# A helical minibinder for an Lrp/AsnC regulator

The starting design is a two-helix minibinder with no reliably predicted placement on its target, an Lrp/AsnC family transcriptional regulator from an Aliiglaciecola species. All structures and outcomes here are computed, not measured.

Target: MQKKIMQNELDKIDLHILRIIQQNTRTSSHDIGENVGLSSSAVQRRIVALKEIGVIKKEVAILSAEALGRNLTLIAEVALENENKDSIKSFIESIERHTNVTHFYYVTGAMDYVIIYQAQEMSDYDRFTQDVFFNNRYVKTFNTKVVIRPIKVSHDVPF

Starting design: MREEYRELARRYRAVKKKLFAIVQELQSGKLSREERREAFREINRLLQIMEELQKKMLKIRKQ

Residues cited with numbers up to 63 are the binder's, and higher ones are the target's. Each mutant is compared with the parent, the best design so far.

## 1. Position 16

K to L at position 16 greatly improves predicted binding. The binder now settles into a defined pose, with L16 of helix 1 against target M122, Y125 and D126. This largely hydrophobic patch probably suits leucine better than a charged lysine. The mutant becomes the parent.

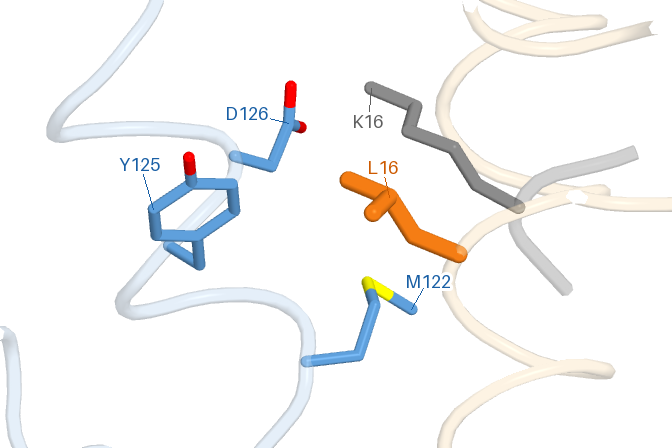
K to L at position 16 beside target M122, Y125 and D126, with the old side chain gray, the new orange and the target's residues blue. In every panel, a dashed line is a polar contact in that particular model; the description keeps to bonds found in a majority of the models.

## 2. Position 20

F to K at position 20 is predicted to impair binding. The helix 1 phenylalanine covers target L72, L74, E121 and M122. Lysine keeps M122 and forms a salt bridge with E121, which apparently does not repay the loss of both leucine contacts. The parent stays.

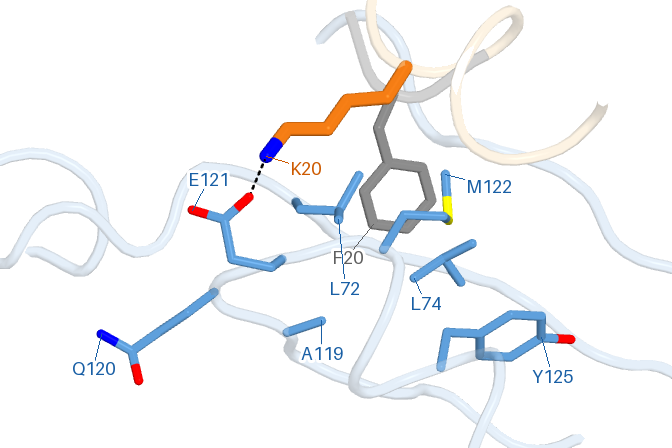
F to K at position 20, near target L72, L74, E121 and M122.

## 3. Positions 54, 58 and 62

With Q to E at position 54, L to E at 58 and K to R at 62, predicted binding is reduced. On helix 2, positions 54 and 58 both leave target F134 and F142, aromatics likely ill-suited to glutamate. R62 gives up lysine's salt bridge with E81 and approaches the like-charged K140. None is kept.

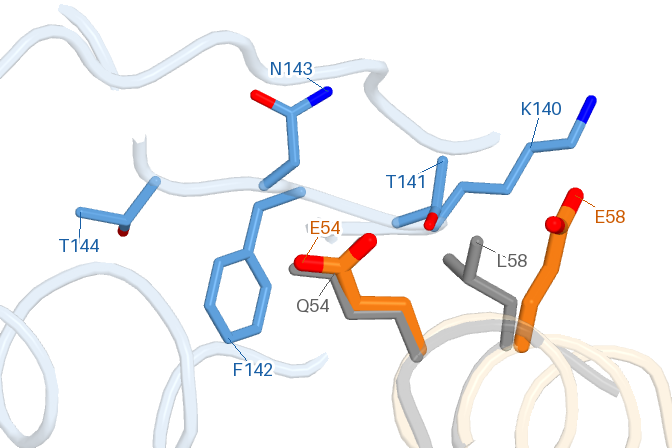
Q to E at position 54 and L to E at 58 along target K140 to T144, with the old binder laid onto the new pose.

## 4. Positions 23, 40 and 43

The mutant with V to L at position 23, F to P at 40 and I to E at 43 is predicted to bind far worse. L23 retains valine's contacts with target V146 and I148, but P40 loses I148, and E43 only grazes this nonpolar pair. Proline may also disturb helix 2. The parent stands.

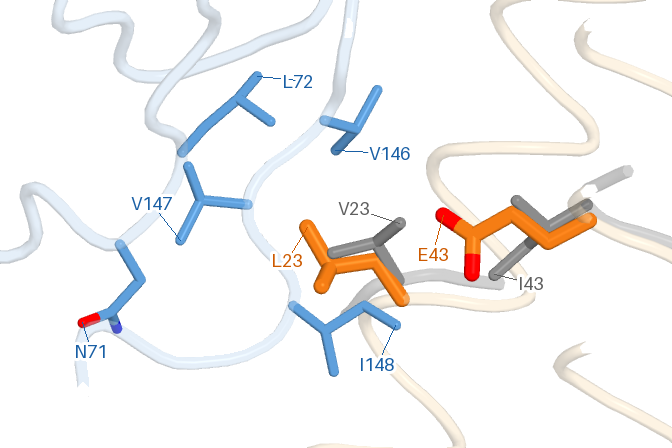
V to L at position 23 and I to E at 43, near target V146 and I148.

## 5. Positions 12, 20 and 54

Combining Y to F at position 12, F to Q at 20 and Q to F at 54 is predicted to be very damaging. F12 lacks the hydroxyl that bonds to target T129, and Q20 loses L74 while bonding to the M122 backbone. F54 touches more residues but forfeits the hydrogen bond to the F142 backbone. Extra packing seems not to offset these losses, and all are dropped.

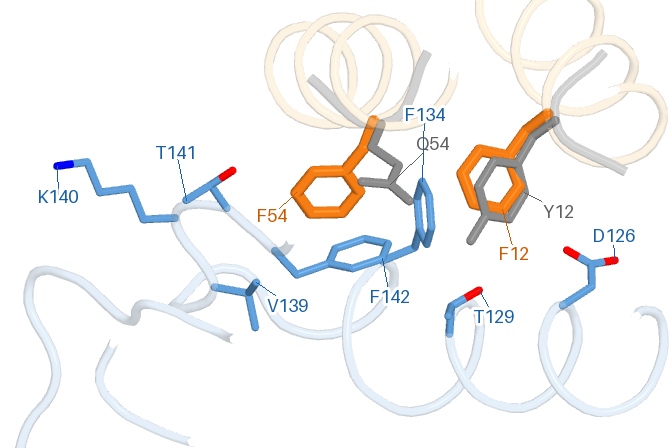
Y to F at position 12 and Q to F at 54, near target T129, F134 and F142.

## 6. Positions 20, 44 and 61

F to K at position 20, N to K at 44 and R to A at 61 together score below the parent. K20 reaches target L72, M122 and the Q120 backbone but loses L74 and E121. Alanine removes R61's hydrogen bond to N135 and most of its F134 contact, plausibly adding to the cost. Neither residue at 44 engages the target steadily. The mutant is set aside.

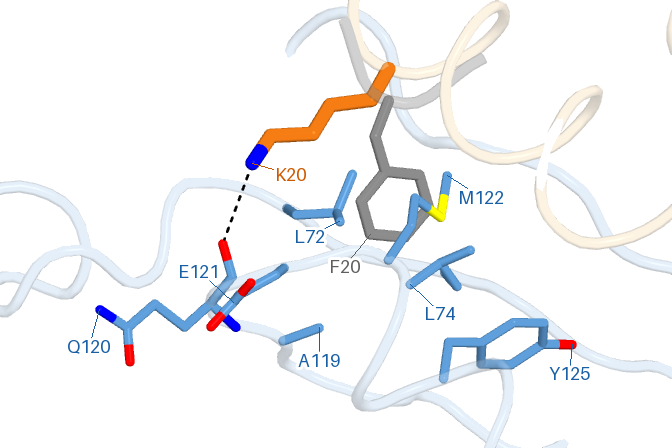
F to K at position 20, near target L72, Q120 and M122.

## 7. Positions 13, 40 and 58

Predicted binding falls sharply with R to V at position 13, F to M at 40 and L to V at 58. In the parent, R13 pairs with target D126, F40 meets I148, and L58 lies against F134, V139, T141 and F142. The mutant has no dependable pose, so the cause cannot be isolated, though valine is both shorter and less helix-friendly than the residues it replaces. Nothing carries forward.

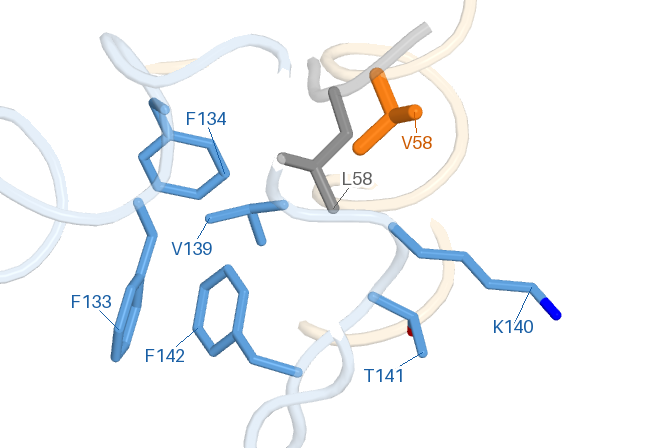
L to V at position 58 near target F134, V139, T141 and F142, with the mutant laid onto the parent's pose.

## 8. Positions 5 and 62

Y to N at position 5 with K to D at 62 is predicted to bind worse. N5 loses tyrosine's hydrogen bond to target Q130. D62 loses both the E81 salt bridge and the bond to the V139 backbone, probably because aspartate is acidic and donates no side-chain hydrogen bond. Both are discarded.

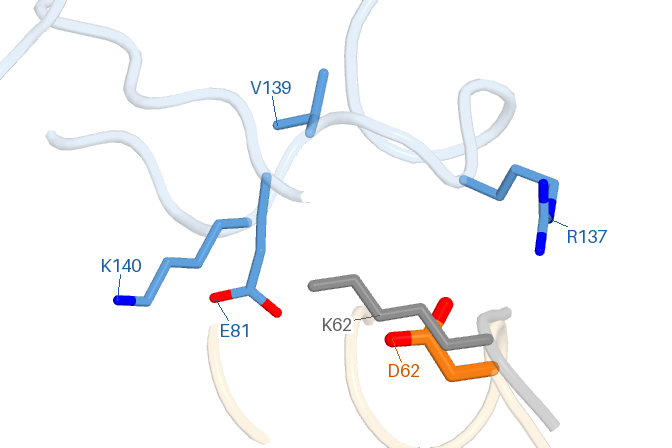
K to D at position 62, near target E81, R137 and V139.

## 9. Positions 23, 27 and 62

V to Y at position 23, Q to Y at 27 and K to H at 62 are predicted to impair binding severely. Y23 extends beyond target V146 and I148 to N71, L72 and V147. Y27 trades backbone bonds with N71 and I148 for E66, while H62 keeps V139 but loses E81. The bulky rings may shift the binder, since distant bonds to T129 and F142 also vanish. The parent remains.

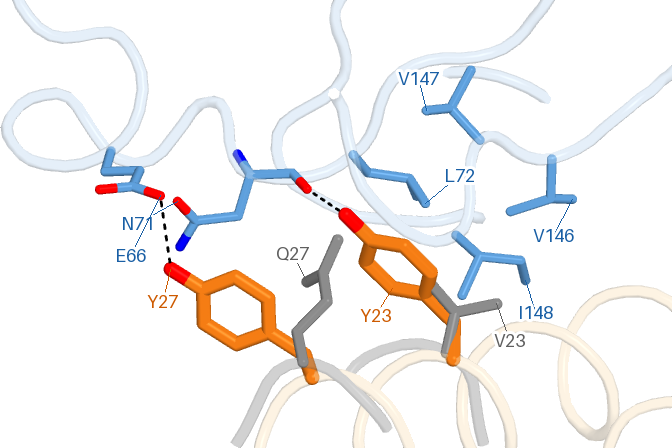
V to Y at position 23 and Q to Y at 27, near target E66, N71, V146 and I148.

## 10. Positions 57 and 61

A mutant carrying M to H at position 57 and R to I at 61 scores far below the parent. Both original helix 2 residues contact target F134, and R61 also bonds to N135. The pose becomes uncertain, suggesting that long, flexible side chains matter at one or both positions. Neither substitution is kept.

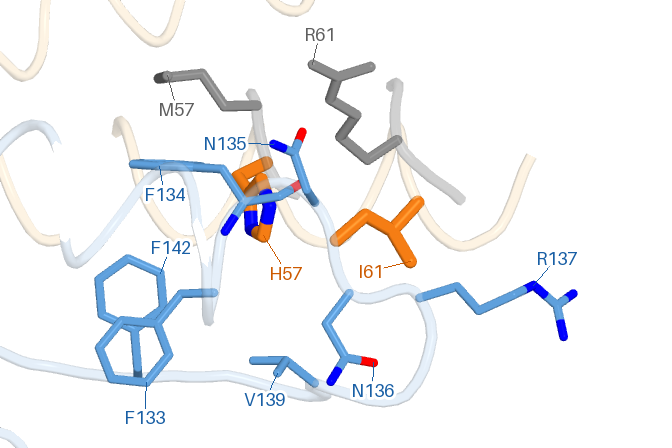
M to H at position 57 and R to I at 61, near target F134 and N135.

## 11. Positions 12, 19 and 24

After Y to M at position 12, L to I at 19 and Q to G at 24, predicted binding is reduced. M12 loses target T129 and F134, I19 loosens the contact with V146, and G24 gives up a marginal one with L72. Helix 1 thus seems to lose grip without compensation, and the parent stays.

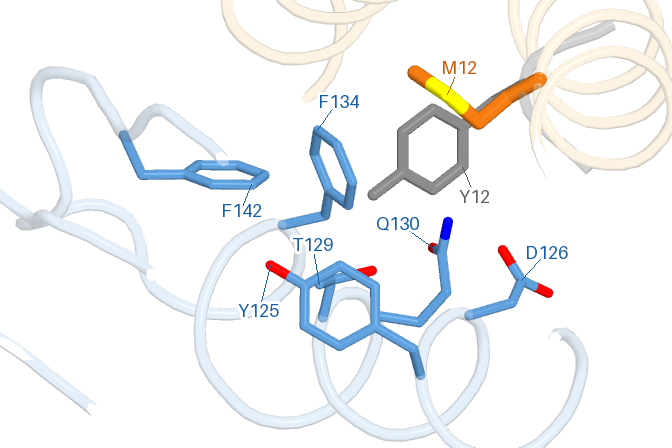
Y to M at position 12, near target T129 and F134.

## 12. Positions 12 and 17

Y to R at position 12 with K to N at 17 improves predicted binding. R12 preserves tyrosine's T129 hydrogen bond and F134 contact, and adds a salt bridge with target D126. N17 mostly withdraws from M122, so arginine is the likelier source of the gain. This mutant becomes the parent.

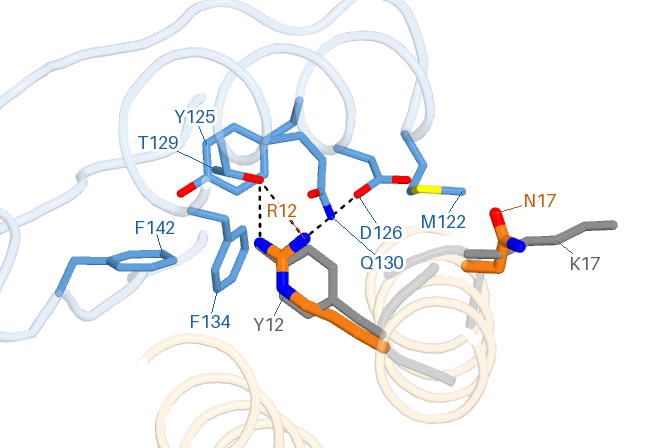
Y to R at position 12 and K to N at 17, near target M122, D126, T129 and F134.

## 13. Positions 13 and 58

R to N at position 13 plus L to S at 58 is predicted to be highly damaging. The binder can no longer be placed reliably. These short polar residues probably replace neither R13's salt bridge with target D126 nor L58's packing against F134, T141 and F142. Both are dropped.

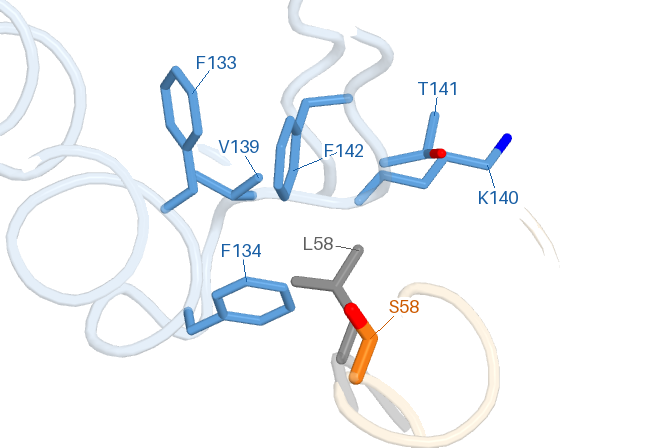
L to S at position 58, near target F134, T141 and F142.

## 14. Positions 13 and 54

With R to H at position 13 and Q to I at 54, the mutant is predicted to bind much worse. H13 touches target S123 and holds D126 by a hydrogen bond instead of a salt bridge. I54 keeps F134 and F142, while contacts with E121, N71 and T144 lapse elsewhere. These changes do not clearly explain so large a drop. The parent is retained.

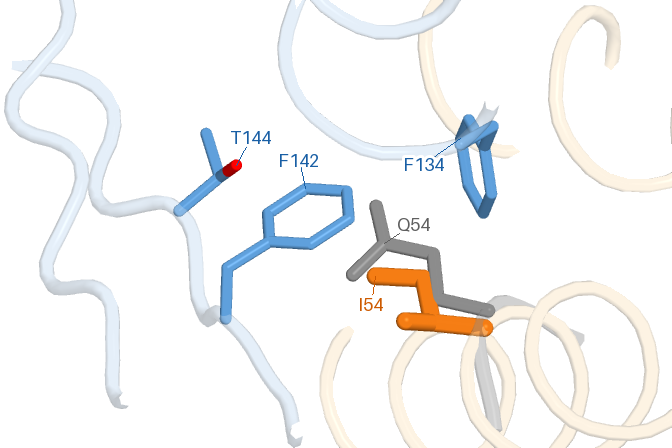
Q to I at position 54, near target F134, F142 and T144.

## 15. Positions 13, 20 and 51

R to L at position 13, F to K at 20 and E to N at 51 are together predicted to be advantageous. L13 trades the salt bridge for packing against target M122 and D126, perhaps affordable because R12 already pairs with D126. K20 keeps L72 and M122 and pairs with E121, while position 51 has no steady contact before or after. Lysine at 20 scores below the parent in mutant 2, so its effect may depend on context, or L13 may outweigh it. All three enter the parent.

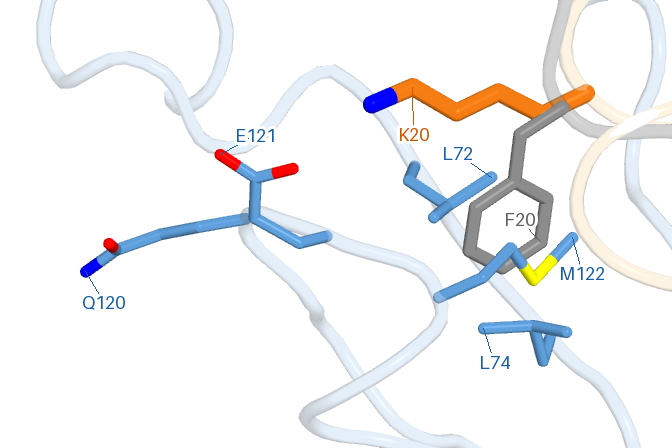
F to K at position 20, near target L72, E121 and M122.

## 16. Positions 9, 24 and 27

Predicted binding is improved by A to S at position 9, Q to M at 24 and Q to R at 27. S9 turns a glancing contact with target Q130 into a hydrogen bond, and M24 gains contact with N71. Q27 bonds only to the I148 backbone, whereas R27 reaches those of N71, V147 and I148, as suits a long side chain with several donors. Any of these may contribute, and all are kept.

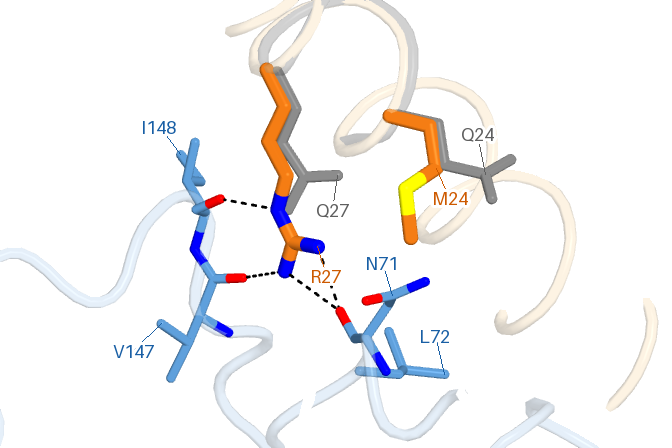
Q to M at position 24 and Q to R at 27, near target N71, V147 and I148.

## What the target wants

Mutant 16 is the best design, with a confidently modelled interface and predicted binding far above the start.

Final design: MREEYRELSRRRLAVLNKLKAIVMELRSGKLSREERREAFREINRLLQIMNELQKKMLKIRKQ

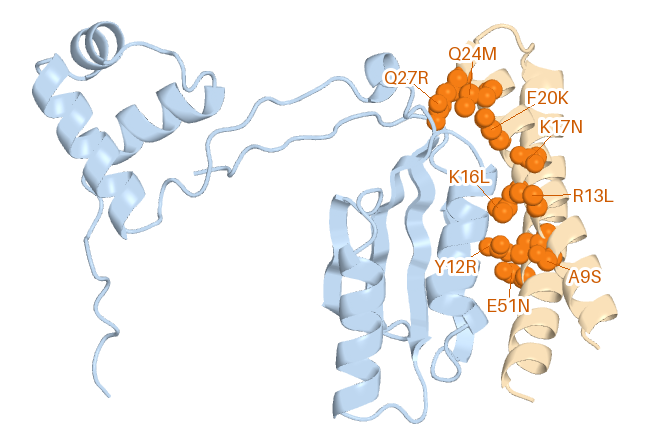
The final complex, with the target pale blue, the binder pale orange and side chains that differ from the start as orange spheres.

On helix 1, the predictions most clearly favor leucine at 16 against target M122 and Y125. Mostly from combined substitutions, they also favor leucine at 13 beside it, arginine at 12 for D126 and T129, and hydrogen-bonding residues at 5 and 9 for Q130. Position 20 accepts phenylalanine or, in context, lysine over L72 and M122. Nonpolar L19, V23, L26 and helix 2's F40 cover target V146 and I148, while R27 bonds to the nearby backbone.

On helix 2, the predictions favor Q54, M57, L58 and R61 around target F134, with Q54 bonding to the F142 backbone and R61 to N135. Lysine at 62 suits E81 and the V139 backbone.

Features to avoid, each seen only in combination, are acids at 54, 58 or 62, shorter side chains at 58 or 61, tyrosines at 23 and 27, and proline at 40. A larger contact footprint alone does not ensure better predicted binding.